# A helical minibinder against the thioester hydrolase YbgC

The target is the acyl-CoA thioester hydrolase YbgC from Planctomycetota, possibly represented here by a single domain. The surface the binder covers is a stretch of β-sheet, bordered by loops and by short helices from the two ends of the chain. It mixes aliphatic side chains with histidines and acidic residues.

Target sequence: MPADTLLHYSHEFRVAYHQTDGQRRVHHSNYLNFFEDARVEMLRAGGVRYKDVEDSGRLLVVTEMNVQYHAAAEFDDWLRLDVVVTEIRKVRLRHHYDVFRDQTLIASADSTIACVGADGRPKKLPAKFLDLAAHLDQA

Starting binder, 64 residues: EIDLKGFVEFVREFLLQMAALPGILPEDKEEAKKYAKEIKTPKEAFKIYVEVRKKYEKKYGKLR

Co-folded model of the target and the binder:
């Protein structure tokens, strides 16, 4: 399996009814859930189950999220979410997200994720990520 | 060995799509096209993607 899906992934999904509000638009908070789903599936496509990361004593915790909303999405829209890793450190990942409906940019975001142990202290990312970081010269 | 050929092609495509967007200044279009042509390795692709996205988002706002 190529490791490139640990660096970039396209996640496609349909907006569910419960994800919209009384203005018939995706509530802004649901984009955070879309980003999380994309990260989970990105890992899975690269051969990393999030559950196995947690079973190894590692929690991936979002420490910062910046979101820009450019256009509204609605119930039943088909969306494409492109997620790209923009930084890999020993205990930290960063991602960029772009959400499209066809050619229209709906939202964009940047996140910082820390890898911590059960005690909340920093813990090294799984070896697969550290090997990838070394390959990309990302000490 | 880690295989990142798909990522290199993704970055090339990103650069070419960005160069084709309306409103991008000619020197920036040429820079993006040059990078798309010159990228050979995953290290280069990763570095260029991060730098170019940051630079152009700062200059143009969102990348469509």
């Amino acid at each position: 399996m190529p490791a490139d899906t640990l660096l970039h992934y396209s996640h496609e999904f349909r907006v569910a009814y419960h994800q919209t509000d009384g203005q018939r638009r995706v509530h802004h908070s649901n984009y955070l859930n879309f980003f999380e789903d994309a990260r989970v599936e990105m890992l899975r496509a690269g051969g990393v189950r999030y559950k196995d990361v947690e079973d190894s004593g590692r929690l991936l915790v979002v420490t910062e999220m910046n979101v820009q909303y450019h256009a509204a999405a609605e119930f039943d829209d088909w969306l494409r979410l492109d997620v790209v890793v923009t930084e890999i450190r020993k205990v930290r990942l960063r991602h960029h997200y772009d959400v499209f409906r066809d050619q229209t940019l709906i939202a964009s975001a940047d996140s910082t994720i820390a890898c911590v142990g059960a005690d909340g202290r920093p813990k090294k990312l799984p070896a697969k990520f550290l090997d990838l970081a070394a390959h990309l010269d990302q000490a | 060995e880690i295989d990142l050929k798909g990522f290199v092609e993704f970055v090339r495509e990103f650069l070419l799509q960005m160069a084709a967007l309306p409103g991008i200044l000619p020197e920036d279009k040429e820079e993006a096209k040059k990078y798309a042509k010159e990228i050979k390795t995953p290290k280069e692709a990763f570095k260029i993607y991060v730098e170019v996205r940051k630079k152009y988002e700062k200059k143009y706002g969102k990348l469509r």

The binder meets this surface with its N-terminal loop, its first and third helices and its C-terminal tail. Each variant is built on the best design so far, called the template, and compared with it. All structures and outcomes are computed, and none has been confirmed by experiment.

## E57L

Binder residue E57, in the third helix, hydrogen-bonds to the target's H96 but lies close to the like charges of D98 and D110. With leucine in its place, the design is predicted to bind worse.

L57 finds no steady partner, and the binder also loses contacts with the target's D4 and L105. Removing the charge is evidently not enough, probably because leucine gives up a hydrogen bond and supplies no packing in return. The starting design remains the template.

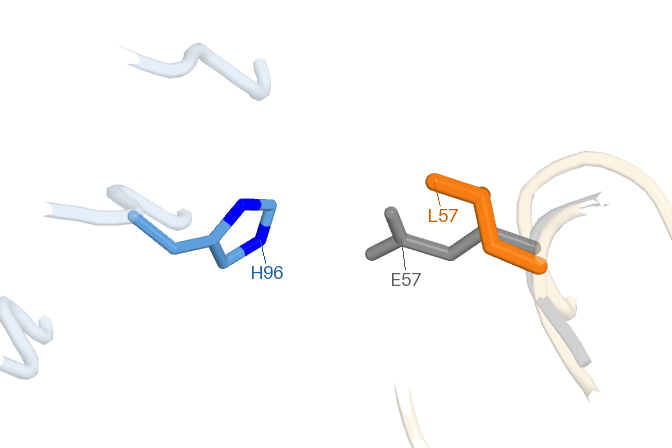
E57L beside the target's H96, with the old side chain in gray, the new one in orange and target residues in blue. These views use one predicted model apiece and draw its polar contacts as dashes; the text follows the consensus of the predictions, so the two can differ.

## K43Y and K62Y

Two binder lysines become tyrosines: K43 in the third helix, which rests against the target's D137, and K62 in the tail, which touches H70 and L105. Predicted binding is far weaker.

The variant cannot be placed on the target with confidence. Losing positive charge near an acidic surface may contribute, but the effects of the two substitutions cannot be separated. Both lysines stay.

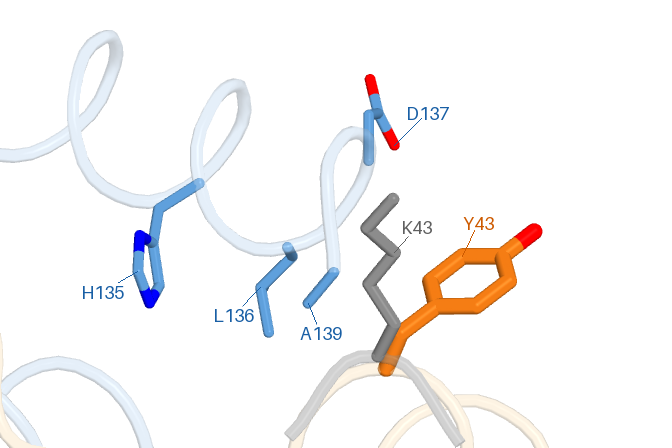
K43Y with the target's H135, L136, D137 and A139.

## D3K and V50S

In the binder's opening loop, D3 makes a backbone hydrogen bond with the target's A3, while V50 in the third helix lies against T86. Changing them to lysine and serine leaves predicted affinity about the same.

K3 has no lasting contact, and S50 only grazes T86. The binder shifts, gaining contacts with the target's L7, D82 and V84 while loosening its hold on the terminal helices. These changes may cancel, and the template is unchanged.

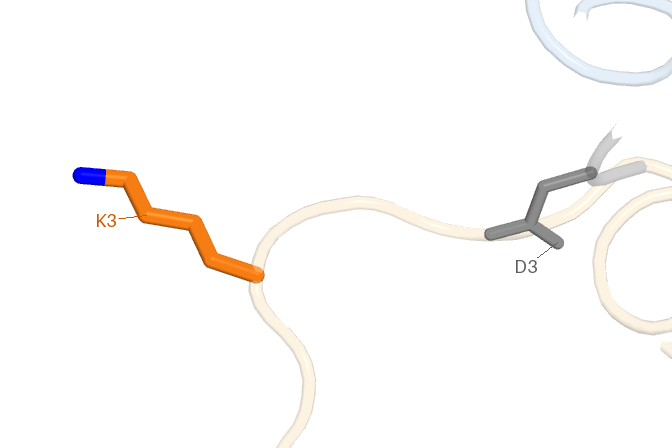
D3K with the old binder laid onto the new pose and no target residue near enough to draw.

## G6K and E57Q

G6, in the binder's first helix, hydrogen-bonds through its backbone to the target's D4. It becomes lysine, while E57, bonded to H96 amid acidic neighbours, becomes glutamine. The pair is predicted to be advantageous.

K6 keeps the backbone bond and adds packing against D4, a plausible partner for a positive side chain. Q57 only brushes the target's Q68, but brings no negative charge toward D98 and D110. Either change could account for the gain, which comes despite lost contacts with H8 and L105. This variant becomes the template.

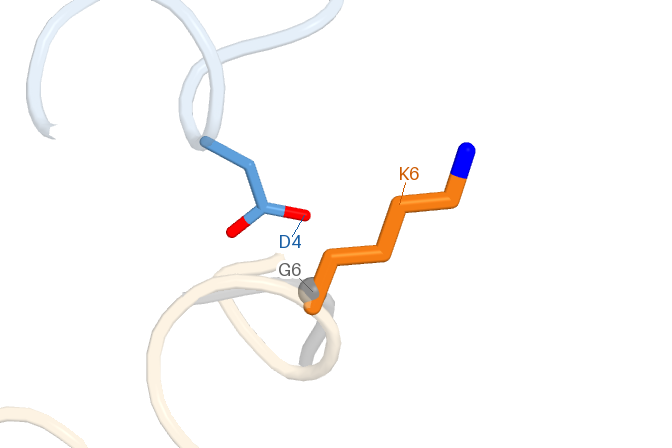
G6K next to the target's D4.

## D3N

The binder's D3 now makes only glancing contact with the target's A3 and D4. Its neutral counterpart, asparagine, is predicted to be tolerated, with no clear gain.

N3 skims the same residues, suggesting that charge matters little at this peripheral position. The template keeps D3.

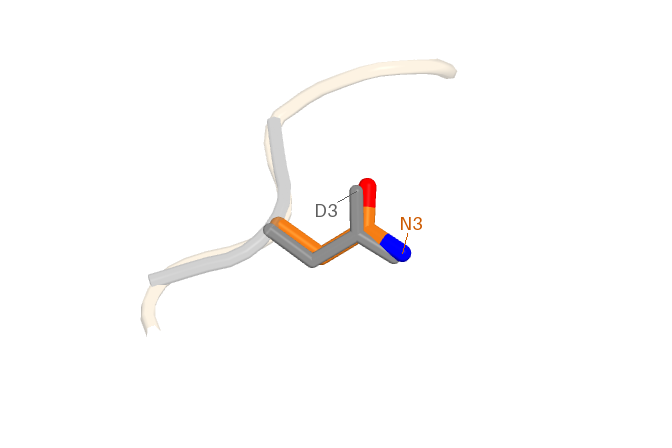
D3N, with no target residue close enough to be drawn.

## F10S

F10 projects from the binder's first helix onto H8 and V84 in the target's sheet. When it is reduced to serine, predicted affinity falls sharply.

No reliable arrangement of the complex emerges. A small polar side chain presumably cannot cover the patch beneath the ring, and because this is a single substitution, the loss can be traced to position 10. F10 is retained.

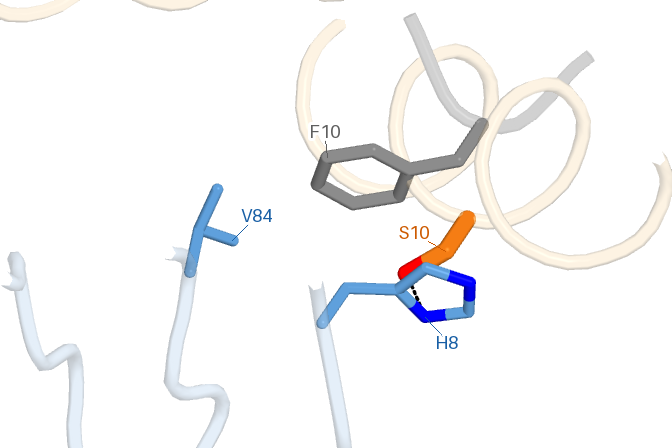
F10S with the target's H8 and V84.

## E1V and F7L

The binder's first residue, E1, has no steady target contact, whereas F7 packs against the target's L7 and bonds to D4 through its backbone. With valine and leucine at these respective positions, the design is predicted to bind far worse.

Its position on the target becomes uncertain. The lost ring is the likelier cause, since only F7 sits in the interface, although the pairing prevents a firm assignment. Neither substitution is kept.

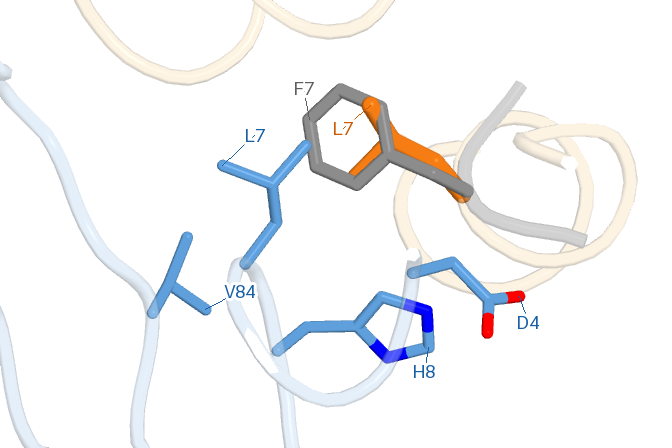
F7L among the target's D4, L7, H8 and V84.

## L21R

L21 lies in the loop after the binder's first helix and has no regular partner on the target. Arginine here leaves predicted binding essentially unchanged.

R21 finds no partner either, so the added charge probably has little to act on. The template stands.

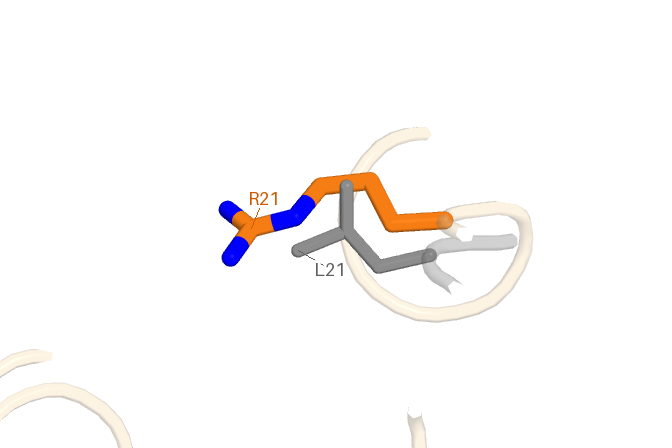
L21R, with no target residue within drawing range.

## F10W

The binder's F10, lying over the target's H8 and V84, is enlarged to tryptophan. The substitution is predicted to be tolerated, leaving the variant level with the template.

W10 preserves both contacts and adds a hydrogen bond to H8. Set beside the serine result, this suggests that broad coverage by a ring matters more than an extra polar bond. Phenylalanine stays.

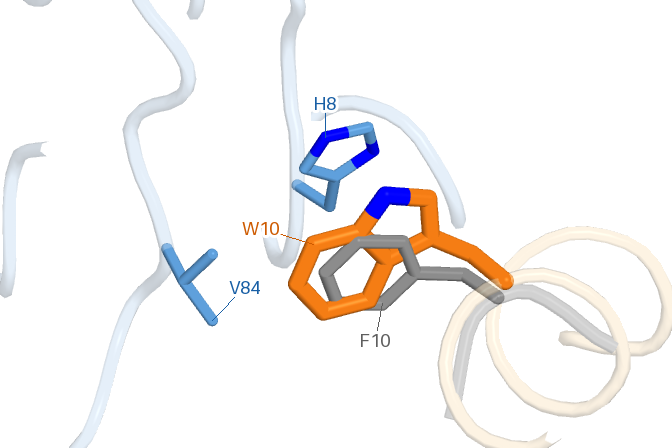
F10W over the target's H8 and V84.

## V50D

V50, in the binder's third helix, packs against the target's T86. With aspartate there, predicted binding is stronger.

D50 hardly reaches T86, so its own contacts do not explain the gain. Elsewhere, the binder's F7 regains the target's H8, F10 reaches D82 and Q17 meets F100, while R53 loses its salt bridge to D98 and K62 leaves H70. A small reseating that favors the first helix is one possible reading. D50 joins the template.

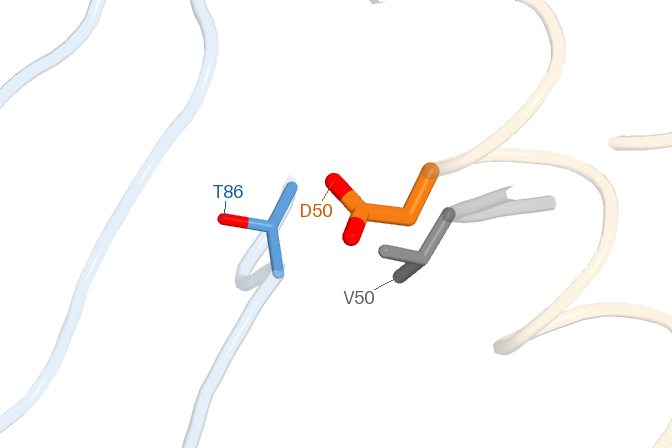
V50D beside the target's T86.

## F7S and F46R

The binder's F7 covers the target's L7 and H8, and F46 in the third helix nestles among L7, T86, L136 and Q138. Replacing them with serine and arginine, respectively, is predicted to be severely damaging.

S7 keeps the backbone bond to the target's D4 and hydrogen-bonds to H8, while R46 bonds to the backbone of V85 and still touches L136. Neither packs against L7, and the binder's L4 loses that contact too. The new hydrogen bonds appear to be poor compensation for a dismantled hydrophobic cluster, though each substitution's share is unknown. Both phenylalanines remain.

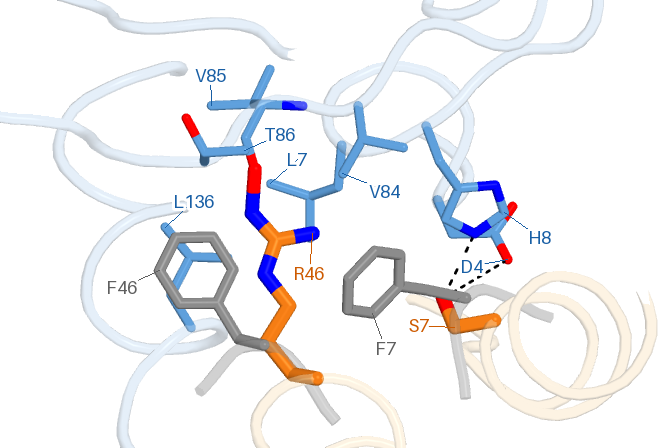
F7S and F46R with the target's D4, L7, H8, V84, V85, T86 and L136.

## D3N on the D50 template

In the current template, the binder's D3 touches the target's M1 and sits near the like charge of D4. Asparagine again makes no appreciable difference to predicted affinity.

N3 is only lightly in touch with the target's A3 and D4. The binder's K5 gains a backbone bond to D4, while F10 loses D82 and Y49 loses H96. Any relief of repulsion seems small or offset, and D3 stays.

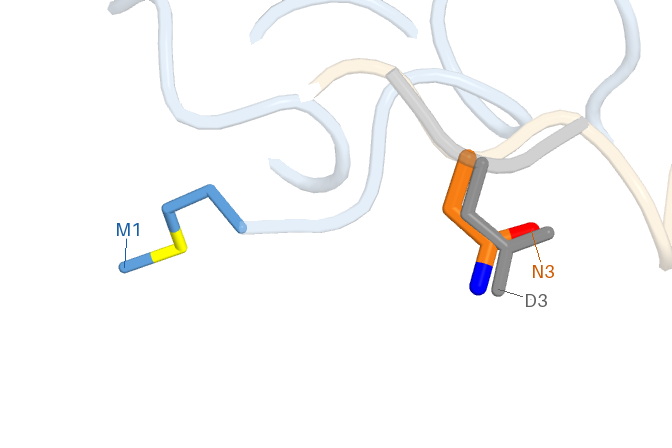
D3N near the target's M1.

## L21I and R53I

The binder's L21 just grazes the target's Q103. R53, in the third helix, packs against and hydrogen-bonds to H96, and now forms a salt bridge with D110. With isoleucine at both positions, predicted binding is much weaker.

The complex has no dependable geometry. Since position 21 accepted arginine earlier, suspicion falls on the loss of R53, whose reach and charge isoleucine cannot reproduce, but that substitution is not tested alone. The template is retained.

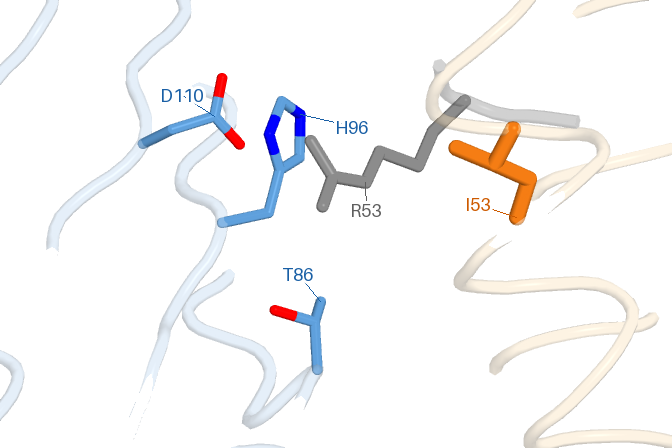
R53I with the target's T86, H96 and D110, the variant being laid onto the earlier design's pose.

## M18I

M18, in the binder's first helix, makes no sustained contact with the target. Isoleucine is predicted to be neutral.

I18 also stays clear of the interface. The third helix gains contacts with the target's T86 and E87 as the first loses some with H8, D82 and F100, perhaps an even exchange. M18 is kept.

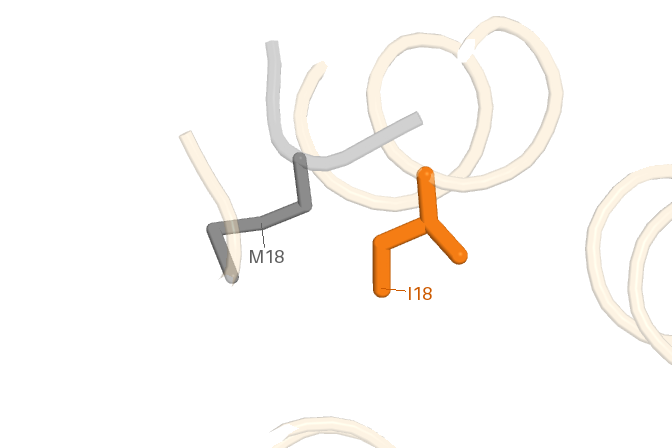
M18I, with no target residue near enough to appear.

## F10E

The binder's F10 now spans the target's H8, D82 and V84. With glutamate in its place, predicted affinity drops steeply.

No well-defined complex is obtained. Like serine, glutamate lacks the flat surface that phenylalanine and tryptophan share, and it would also bring a negative charge toward D82. The template keeps its ring.

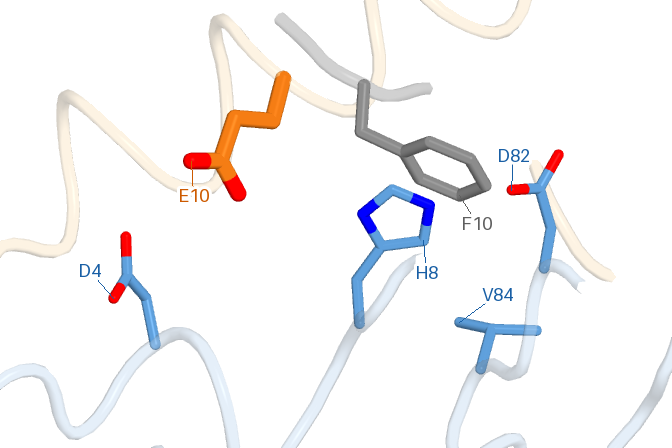
F10E with the target's D4, H8, D82 and V84.

## Q57W

The binder's Q57 rests against the target's Q68. With tryptophan at this position, the design is predicted to bind better.

W57 lies across the target's N66, V67, Q68, H96, S108 and A109, and its backbone hydrogen-bonds to Q68. The binder's L21 also comes to touch L105. The broad indole probably spans a stretch of sheet that glutamate and glutamine leave largely uncovered. Leucine found no hold here on the starting design, so shape and size seem to count for more than hydrophobicity alone. W57 is carried forward.

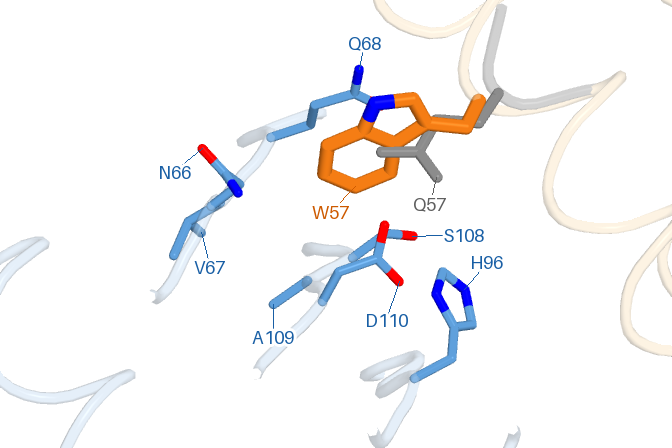
Q57W with the target's N66, V67, Q68, H96, S108, A109 and D110.

## G61F

G61, in the binder's tail, lightly contacts the target's Q68 and H70. On substitution with phenylalanine, predicted affinity falls.

F61 packs against the target's H70 and L105 and makes a backbone hydrogen bond to Q68, but the binder's W57 loses its own bond to that residue. The new ring may disturb the seating of W57, or the tail may need glycine's flexibility. G61 remains.

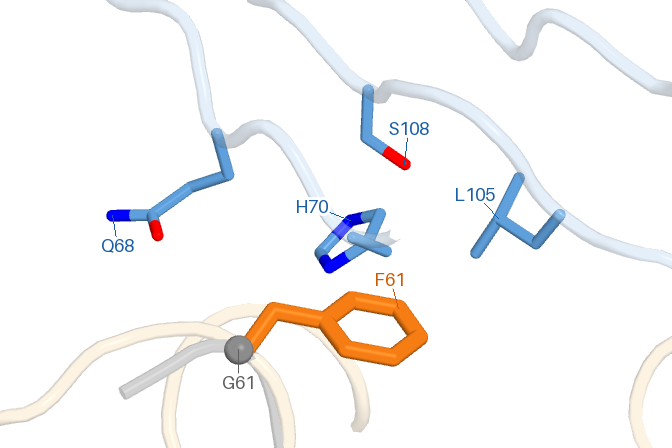
G61F with the target's Q68, H70, L105 and S108.

## The resulting design

The best design overall is the Q57W variant, which differs from the start by G6K, V50D and E57W, the last reached by way of glutamine. It is predicted to bind far better than the starting design, and its interface is modelled with confidence.

Final binder: EIDLKKFVEFVREFLLQMAALPGILPEDKEEAKKYAKEIKTPKEAFKIYDEVRKKYWKKYGKLR

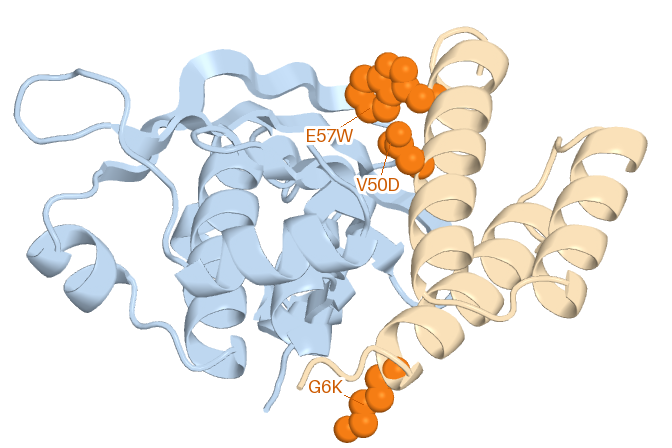
The whole final complex, with the target in pale blue, the binder in pale orange and the side chains that differ from the start as orange spheres.

## What this target wants from a binder

The predictions favor aromatic side chains laid over the target's sheet. The clearest cases are phenylalanine or tryptophan at binder position 10, over the target's H8 and V84, and tryptophan at position 57, between Q68 and H96. The binder's F7 and F46, which gather with L4 around the target's L7, also seem worth preserving, although they were changed only in paired substitutions.

With the same caveat, the predictions favor positive binder residues facing the target's acids: K6 by D4, K43 by D137 and R53 by D110. Aspartate is preferred to valine at binder position 50, apparently for an indirect reason, while positions 3, 18 and 21 accept some variation without benefit.

The changes to avoid are serine or glutamate at binder position 10, leucine at 57, phenylalanine in place of G61, and trading the rings around the target's L7 for polar groups. Added contacts are predicted to help most when they leave the existing anchors in place.